# Fitting a nanobody to a PIN-family protein

A surface that mixes hydrocarbon with charge poses a double problem: a binder must cover the nonpolar side chains while compensating polar groups for the water they lose. Such a site, with leucines and isoleucines beside aspartates, lysines and arginines, occurs on this target, a putative PIN-family toxin component of a toxin-antitoxin system from Candidatus Curtissbacteria.

Target sequence: MRVILDANIIIGFLLTKGYIISSIFDYWENNRFTLLISNDILDEYRFILDRLIELKMIDKYKANTLLRIINKKAVKINVASKFNASPDRKDNRYLECGKDGKANYLVTRDKGDLLFMKNFKYTKIISASELLEILKGLDYTG

Starting nanobody: QVQLVETGGGLVQPGGSLRLSCTASGFTLSGYLVTWYRQAPGKQRELVAVIIVDTGITNYTDSVRGRFTISRDNTKNMVYLQMNSLKPEDTAVYYCNVQSTRSWGQGTQVTVSS

Structure prediction before any mutation:
């Protein structure tokens, strides 16, 4: 199962560590899904985390450790596609990675332009709680 | 047509208050970080305040903590910076910035002077 995580999922993991997001990262750590990234997505993660570190909202060591693990373990997609499916350019970067990386799911936190799309090409756009229910369902059958 | 526009600046005496507004058009602010920066003449642009629009989690640089409040109005797609107990050192051009946007608007001038 091939999954892309919106930057807001990364932020949620470092700031709130709520049950849903922490459980998703546990499934990822246990190789229950493949995380896809691109250079553009990794740059967005880094840019946001650097801003939060500067404002002392997150621990620098924890943020840098997470980025190091993502860069080492995630599958990097060489994105060639360009889309204007959303007026927000950063949303299109996720869709481009999803298309070129053949992602099953693009996970975003909540309300926004991406979640209303529901699908783009072969990629389903879902919430974090929906991903967790899918992952739990695979454990039961498997 | 993606735009961020800062308004609400002006001239105020020390101890006064101003409310700055950051209005987004062409996209929805929910799901993103919104950050206020300021730049005084001859100085580097510095971070002032941040809000995570979905959760309402906020933080501030130490020099404004307790005096400034960042907030949101999702129905108007706006973020605010309420500035109280203004000091001459708060004089700057104030900018709002959305998460992954690396371009800057014109900002709004705040001048605190007798």
């Amino acid at each position: 199962m091939r999954v892309i995580l919106d930057a807001n999922i990364i932020i949620g993991f470092l700031l709130t560590k709520g049950y849903i997001i922490s459980s998703i990262f546990d499934y990822w750590e246990n190789n229950r899904f493949t995380l896809l990234i691109s250079n553009d997505i990794l740059d967005e993660y880094r840019f946001i985390l650097d801003r939060l570190i500067e404002l002392k909202m997150i621990d620098k060591y924890k943020a840098n450790t997470l980025l190091r693990i993502i860069n080492k373990k995630a599958v990097k997609i060489n994105v060639a596609s360009k889309f204007n499916a959303s007026p927000d350019r950063k949303d299109n970067r996720y869709l481009e990675c999803g298309k070129d990386g053949k992602a099953n799911y693009l996970v975003t936190r909540d309300k926004g332009d991406l979640l209303f799309m529901k699908n783009f090409k072969y990629t389903k756009i879902i919430s974090a709680s929906e991903l967790l229910e899918i992952l739990k369902g695979l454990d039961y059958t498997g | 047509q993606v735009q961020l526009v800062e308004t609400g600046g002006g001239l105020v005496q020390p101890g006064g208050s101003l409310r700055l507004s950051c209005t987004a058009s062409g996209f929805t602010l929910s799901g993103y970080l919104v950050t206020w920066y300021r730049q005084a003449p001859g100085k580097q642009r510095e971070l002032v305040a941040v809000i995570i629009v979905d959760t309402g989690i906020t933080n501030y640089t130490d020099s404004v903590r307790g005096r400034f409040t960042i907030s949101r109005d999702n129905t108007k797609n706006m973020v605010y910076l309420q500035m109280n107990s203004l000091k001459p050192e708060d004089t700057a051009v104030y900018y709002c910035n959305v998460q992954s946007t690396r371009s800057w608007g014109q900002g709004t001038q705040v001048t605190v002077s007798s």

All structures and binding effects described here were computed, not measured. Numbering is sequential along each chain rather than by an antibody convention. Replacements were made in the binder, and the residues named as their contacts belong to the target. Each trial was built on and compared with the reference, the best design up to that point.

## Trial 1: Ser30 to Asn, Thr55 to Tyr

Ser30 in CDR1 grazed the target's Lys111, and Thr55 in CDR2 grazed Arg109. Replacing them with Asn and Tyr was expected to improve binding, and the variant became the reference.

Asn30 only brushed Asp110, but Tyr55 packed against Ile11, Gly12, Thr16 and Arg109 and hydrogen-bonded to the Asn8 backbone. Its long ring probably reached a surface that threonine could not.

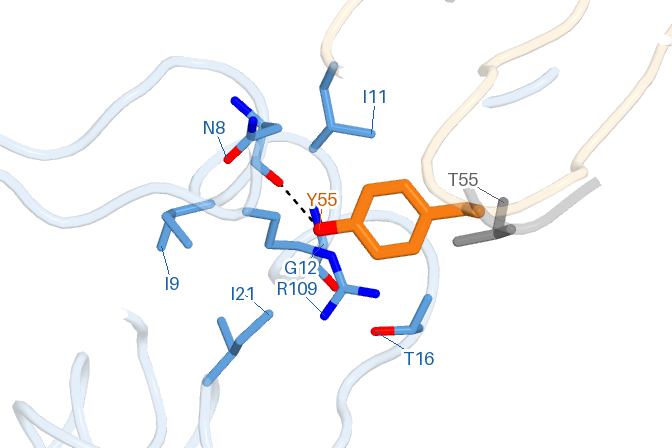
Thr55 to Tyr near target Asn8, Ile11, Gly12 and Arg109, with the old side chain gray, the new one orange and target residues blue. Each close-up shows one of several predicted models, with close polar atoms joined by dashes; a bond that most other predictions lack is treated as absent in the text.

## Trial 2: Gly26 to Lys, Tyr32 to Arg, Asp54 to Ser, Ile57 to Lys

In CDR1, Gly26 brushed Pro87, while Tyr32 hydrogen-bonded to Asp88 and touched Lys90. In CDR2, Asp54 lay against Arg109 and Ile57 against Leu15. With these replacements, predicted recognition of the target improved greatly, giving a new reference.

Arg32 formed salt bridges with Asp88, Asp91 and Asp113, and Ser54 hydrogen-bonded to Asn8 and Asp110. Lys26 rested on Pro87, and Lys57 on Leu15 and Met57. Adding positive charge and removing negative charge plausibly suited this aspartate-rich region, though no replacement was isolated.

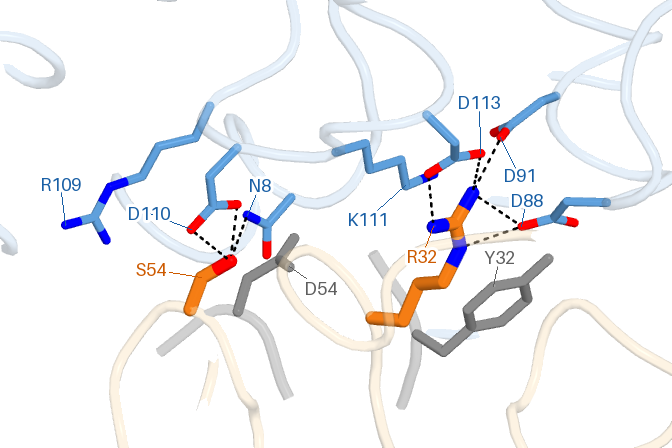
Tyr32 to Arg and Asp54 to Ser, with target Asn8, Asp88, Asp91, Asp110 and Asp113.

## Trial 3: Phe27 to Val, Ser54 to Asn, Tyr55 to Leu

Phe27 in CDR1 leaned on Asp113, Ser54 bonded to Asn8 and Asp110, and Tyr55 covered the surface around Gly12. As for these replacements, predicted binding suffered badly, and the reference stood.

Val27 touched Asp88 instead, while Asn54 and Leu55 kept only glancing contacts. The lost hydrogen bonds and ring packing in CDR2 were likely costs.

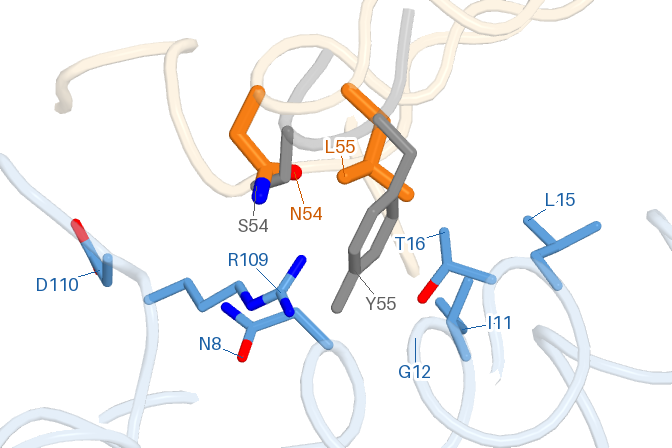
Tyr55 to Leu and Ser54 to Asn, with target Asn8, Gly12, Arg109 and Asp110.

## Trial 4: Thr58 to Tyr, Gln99 to Asp

Thr58 in CDR2 scarcely reached the target's Met57; Gln99 in CDR3 packed against Phe47, Ile48 and Arg51. Scoring the pair suggested better binding, and both were carried forward.

Tyr58 remained peripheral. Asp99 retained Ile48 and formed a salt bridge with Lys111, which may have outweighed its proximity to the acidic Glu44, Asp88 and Asp91.

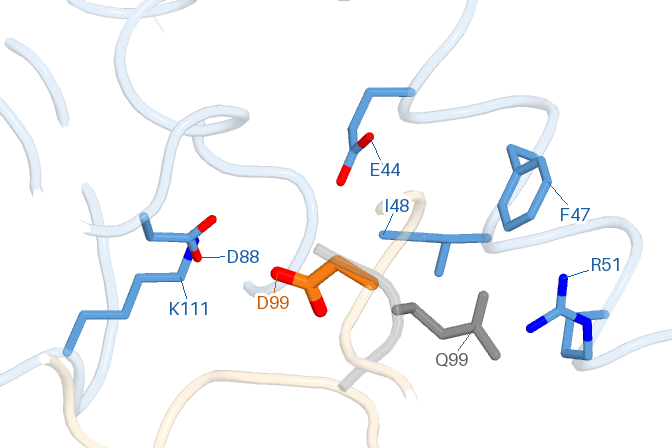
Gln99 to Asp, with target Glu44, Ile48, Asp88 and Lys111.

## Trial 5: Gly31 to Ser, Leu33 to Met, Tyr55 to Phe

In CDR1, the Gly31 backbone hydrogen-bonded to Asn8, and Leu33 touched the target's Ile48 and Leu52. Tyr55 now hydrogen-bonded to Arg109. In this binder, the replacements sharply reduced predicted binding and were discarded.

Ser31 bonded to Asp110 instead of Asn8, Met33 added Arg51, and Phe55 packed without a hydrogen bond. The binder's Thr28 lost its bond to the Gly112 backbone and its own backbone bond to Asp113. Both a displaced CDR1 and the missing hydroxyl could have contributed.

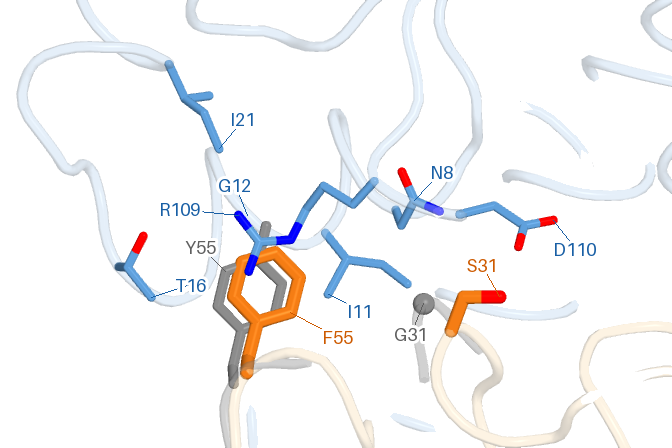
Tyr55 to Phe and Gly31 to Ser, with target Asn8, Gly12, Arg109 and Asp110.

## Trial 6: Phe27 to Leu, Gly31 to Asn, Thr35 to Ser

Phe27 contacted Pro87, Asp88 and Asp113, Gly31 bonded to Asn8, and Thr35, also in CDR1, bonded to Arg51. The variant's modelled affinity seemed lower than that of the reference, which was retained.

Ser35 preserved its bond, but Leu27 kept only Asp88, and Asn31 touched Asp110 without bonding to Asn8. The binder's Thr28 again lost hydrogen bonds. Glycine may permit a loop conformation that side chains disturb.

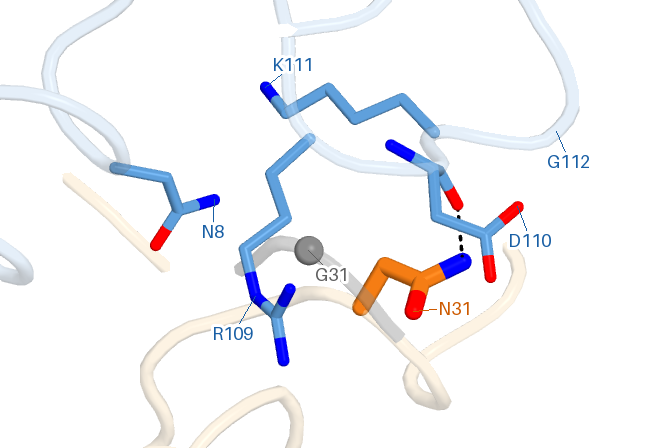
Gly31 to Asn, with target Asn8, Asp110 and Gly112.

## Trial 7: Tyr55 to Phe, Tyr58 to Thr, Thr101 to Arg

Tyr55 bonded to Arg109, whereas Tyr58 merely skimmed the target's Met57 and Thr101 in CDR3 skimmed Asp88 and Lys90. The replacements were expected to weaken binding and were not kept.

Arg101 gained a salt bridge with Glu44, and Thr58 stayed marginal. Phe55 packed well but offered no hydrogen bond, again suggesting a role for the hydroxyl.

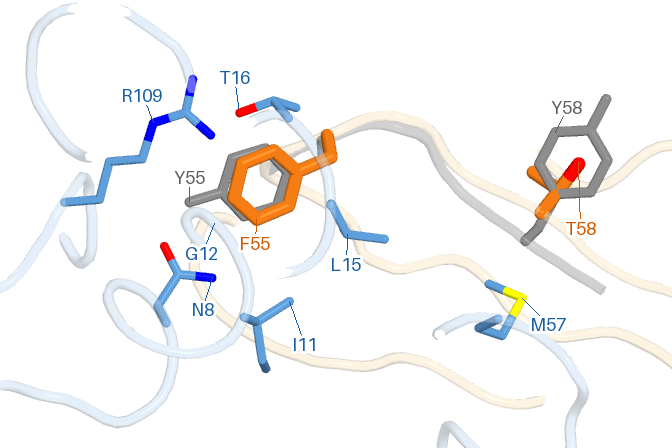
Tyr55 to Phe and Tyr58 to Thr, with target Gly12, Leu15, Met57 and Arg109.

## Trial 8: Thr28 to Tyr, Arg32 to Trp, Tyr55 to Gln, Lys57 to Tyr

Thr28 bonded to Gly112 and Asp113, Arg32 engaged the aspartate cluster, Tyr55 lay over Gly12, and Lys57 touched Leu15. When all were replaced, computed recognition deteriorated severely, leaving the reference unchanged.

Tyr28 bonded to Asp88, Trp32 packed against Ala7, Asn8, Ile11 and Ile48, and Tyr57 added Thr16. Gln55 made little contact. New aromatic packing apparently could not repay the lost salt bridges and tyrosine contacts.

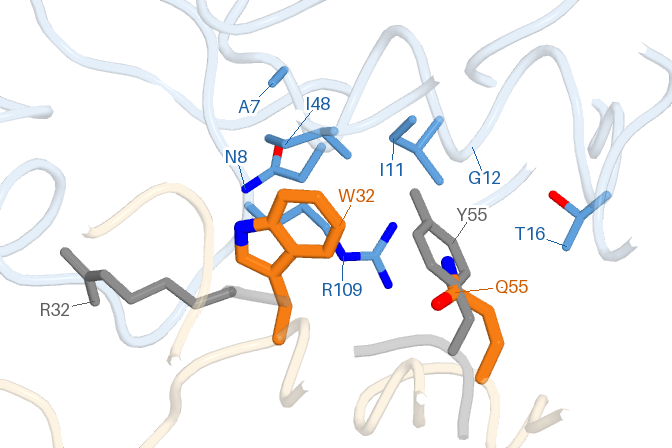
Arg32 to Trp and Tyr55 to Gln, with target Ala7, Asn8, Ile11, Ile48 and Arg109.

## Trial 9: Lys26 to Gln, Gly31 to Ser, Val50 to Glu, Ser54 to Asn

Lys26 touched Pro87, Gly31 bonded to Asn8, and Ser54 bonded to Asp110. Val50 in CDR2 sat against the target's Leu55 and Met57. Here predicted binding suffered greatly, and the variant was dropped.

The complex could not be modelled reliably, so its contacts were unknown. A carboxylate against nonpolar side chains would be costly, but Ser31 and Asn54 had also appeared in earlier setbacks.

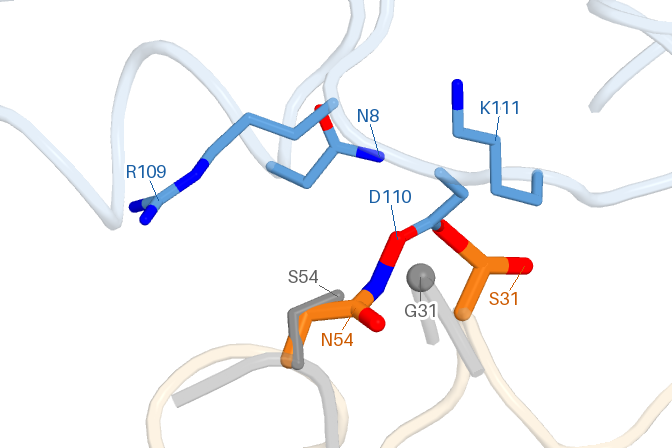
Gly31 to Ser and Ser54 to Asn, with target Asn8, Arg109 and Asp110.

## Trial 10: Lys26 to Gly, Tyr55 to Ile, Ser100 to Thr, Thr101 to Arg

Lys26 rested on Pro87 and Tyr55 on Gly12, Leu15 and Arg109. In CDR3, Ser100 bonded to Glu44 and touched Phe47, while Thr101 made little contact. Scoring suggested much poorer binding, so the reference remained.

Thr100 packed more widely but lost its hydrogen bond, Gly26 barely reached Pro87, and Arg101 found no stable partner. Ile55, like leucine before it, only grazed the target, suggesting that hydrophobicity alone was insufficient there.

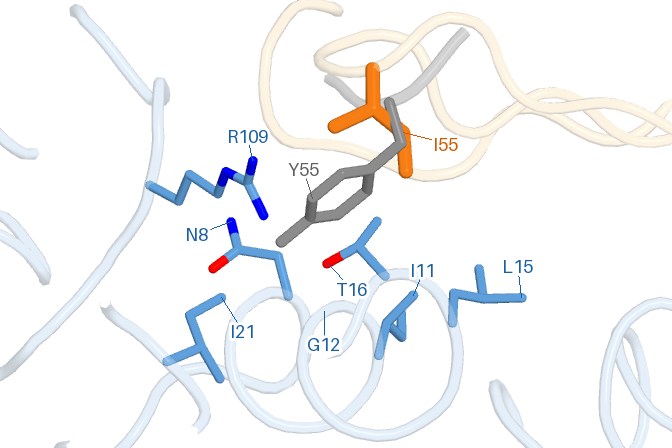
Tyr55 to Ile, with target Gly12, Leu15, Thr16 and Arg109.

## Trial 11: Leu33 to Met, Ile52 to Val, Thr101 to Arg

Leu33 touched the target's Ile48 and Leu52; Ile52 in CDR2 touched its Ile11, Leu52 and Met57; Thr101 skimmed Asp88 and Lys90. In this binder, the replacements boosted predicted binding, establishing a new reference.

Met33 added Arg51, Val52 settled against Ile11 and Leu15, and Arg101 merely brushed Lys90. Adjusted nonpolar packing was a plausible cause. Met33 and Arg101 had both occurred in rejected variants, showing why a group's outcome cannot be assigned to each member.

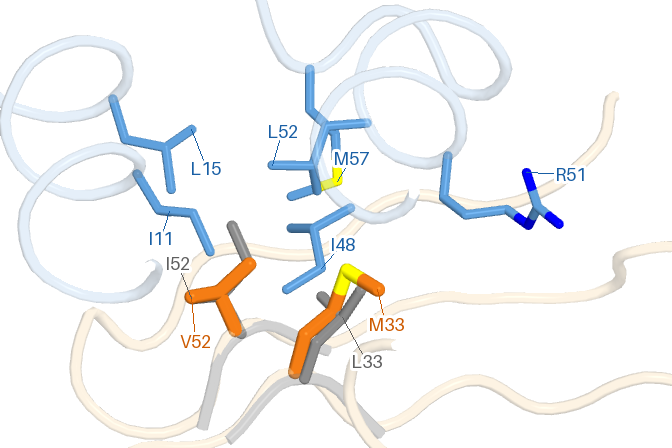
Ile52 to Val and Leu33 to Met, with target Ile11, Leu15, Ile48, Arg51 and Leu52.

## Trial 12: Phe27 to Tyr, Asn30 to His, Ser54 to Tyr, Asp99 to Gly

Phe27 contacted Asp88 and Asp113, Asn30 and Ser54 met Asp110, and Asp99 paired with Lys90 and Lys111. The variant's computed affinity appeared far lower than the reference's, and it was set aside.

Tyr27 kept only Asp88, His30 had no steady partner, and Tyr54 bonded to Arg109 instead. Gly99 could form no salt bridges. Losing both the lysine pairings and the Asp110 contacts probably mattered.

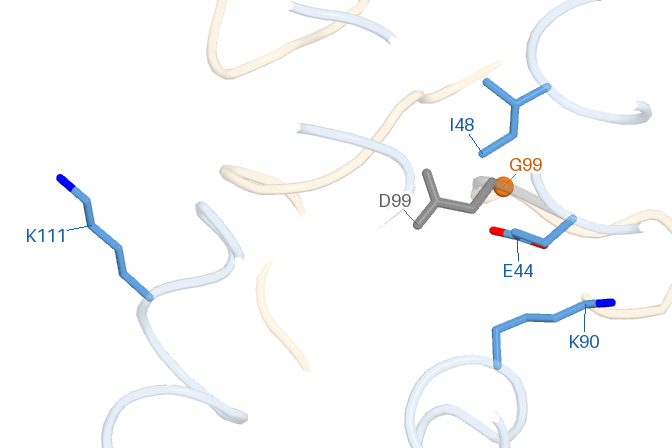
Asp99 to Gly, with target Glu44, Ile48, Lys90 and Lys111.

## Trial 13: Phe27 to His, Arg32 to Ser

Phe27 lay against Asp88 and Asp113, and Arg32 bridged to both and to Asp91. Replacing them was expected to weaken binding, and the reference was kept.

His27 retained Asp88 and hydrogen-bonded to Asp113, but Ser32 made no lasting contact. Short and uncharged, serine presumably left the aspartate cluster uncompensated.

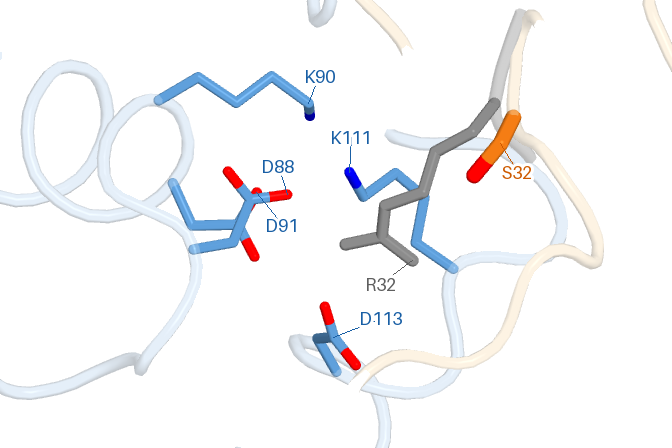
Arg32 to Ser, with target Asp88, Asp91 and Asp113.

## Trial 14: Asn30 to Ser, Ser54 to Asp

Asn30 packed against Asp110, and Ser54 hydrogen-bonded to it. With the starting residues restored at both positions, predicted recognition deteriorated, so neither replacement was adopted.

Ser30 bonded to the Asp110 backbone, and the Asp54 backbone to Arg109. However, Asp54 placed its negative charge beside Asp110, a likely source of repulsion.

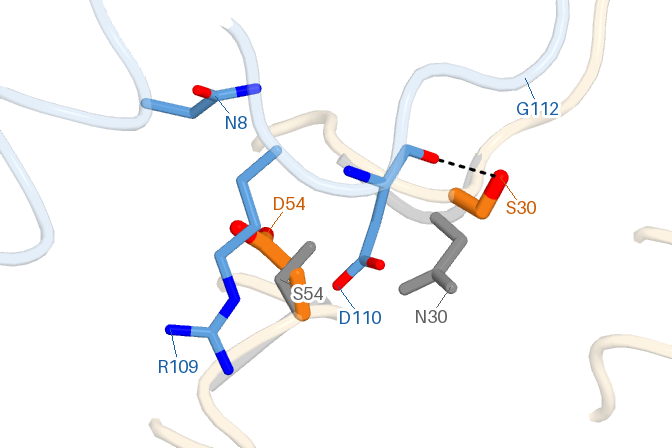
Ser54 to Asp and Asn30 to Ser, with target Arg109 and Asp110.

## Trial 15: Asn30 to Ser, Val52 to Ile, Val53 to Ala, Tyr55 to Ile

Asn30 touched Asp110, Val52 touched Ile11 and Leu15, and Val53 in CDR2 had no steady partner. Tyr55 packed broadly and bonded to the Asn8 backbone. Under these replacements, modelled binding suffered heavily, and the reference stood.

Ser30 and Ala53 made no stable contact, and the binder's Ile52 kept only Ile11. Ile55 reached just Leu15 and Thr16, so losing tyrosine was again a probable cost.

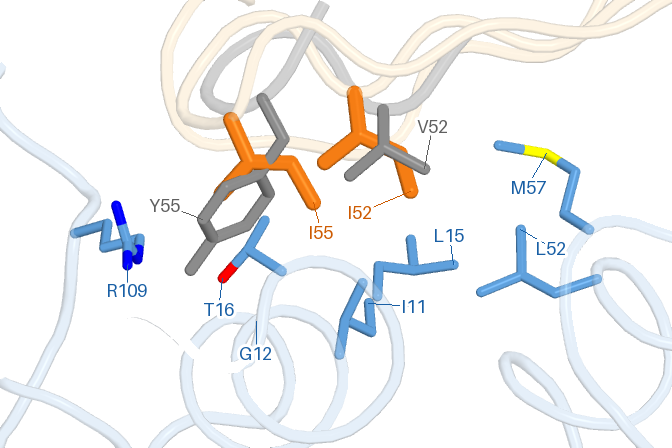
Tyr55 to Ile and Val52 to Ile, with target Ile11, Gly12, Leu15, Thr16 and Arg109.

## What the target wants from a binder

The best design came from trial 11 and carried the replacements of trials 1, 2, 4 and 11. Its interface was modelled confidently, and its predicted binding was far better than the starting nanobody's.

Final sequence: QVQLVETGGGLVQPGGSLRLSCTASKFTLNGRMVTWYRQAPGKQRELVAVIVVSYGKYNYTDSVRGRFTISRDNTKNMVYLQMNSLKPEDTAVYYCNVDSRRSWGQGTQVTVSS

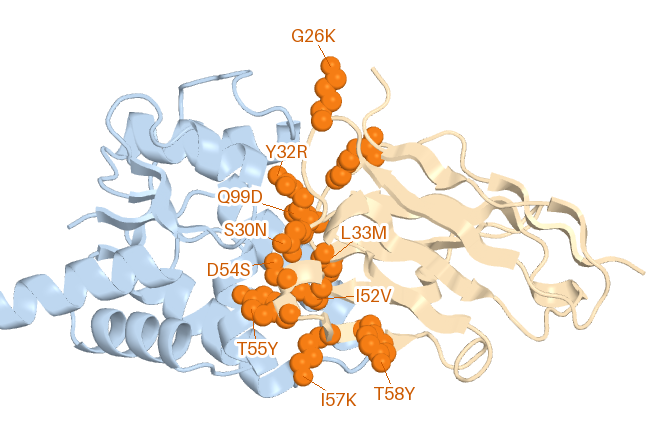
The final complex, with the target pale blue, the binder pale orange and side chains differing from the start as orange spheres.

The predictions favored placing charges according to their local partners: binder Arg32 against the target's Asp88, Asp91 and Asp113, and binder Asp99 near its Lys90 and Lys111. At binder position 55 they favored tyrosine, whose ring covered the target's Ile11 and Gly12 while its hydroxyl allowed a hydrogen bond. A small, neutral Ser54 suited the target's Asp110, and the binder's Phe27, Thr28 and Gly31 appeared to seat CDR1. Nonpolar binder residues at 33, 50 and 52 covered the target's Ile11, Leu15, Ile48, Leu52, Leu55 and Met57.

The predictions disfavored exchanging the binder's Tyr55 for aliphatic residues, Gln or even Phe, removing the charge at 32 or 99, adding a side chain at 31, and placing an acid or a larger residue at 54. An acid at 50 was also suspect. Because every trial combined replacements, these preferences remained inferences, firmest where a pattern recurred.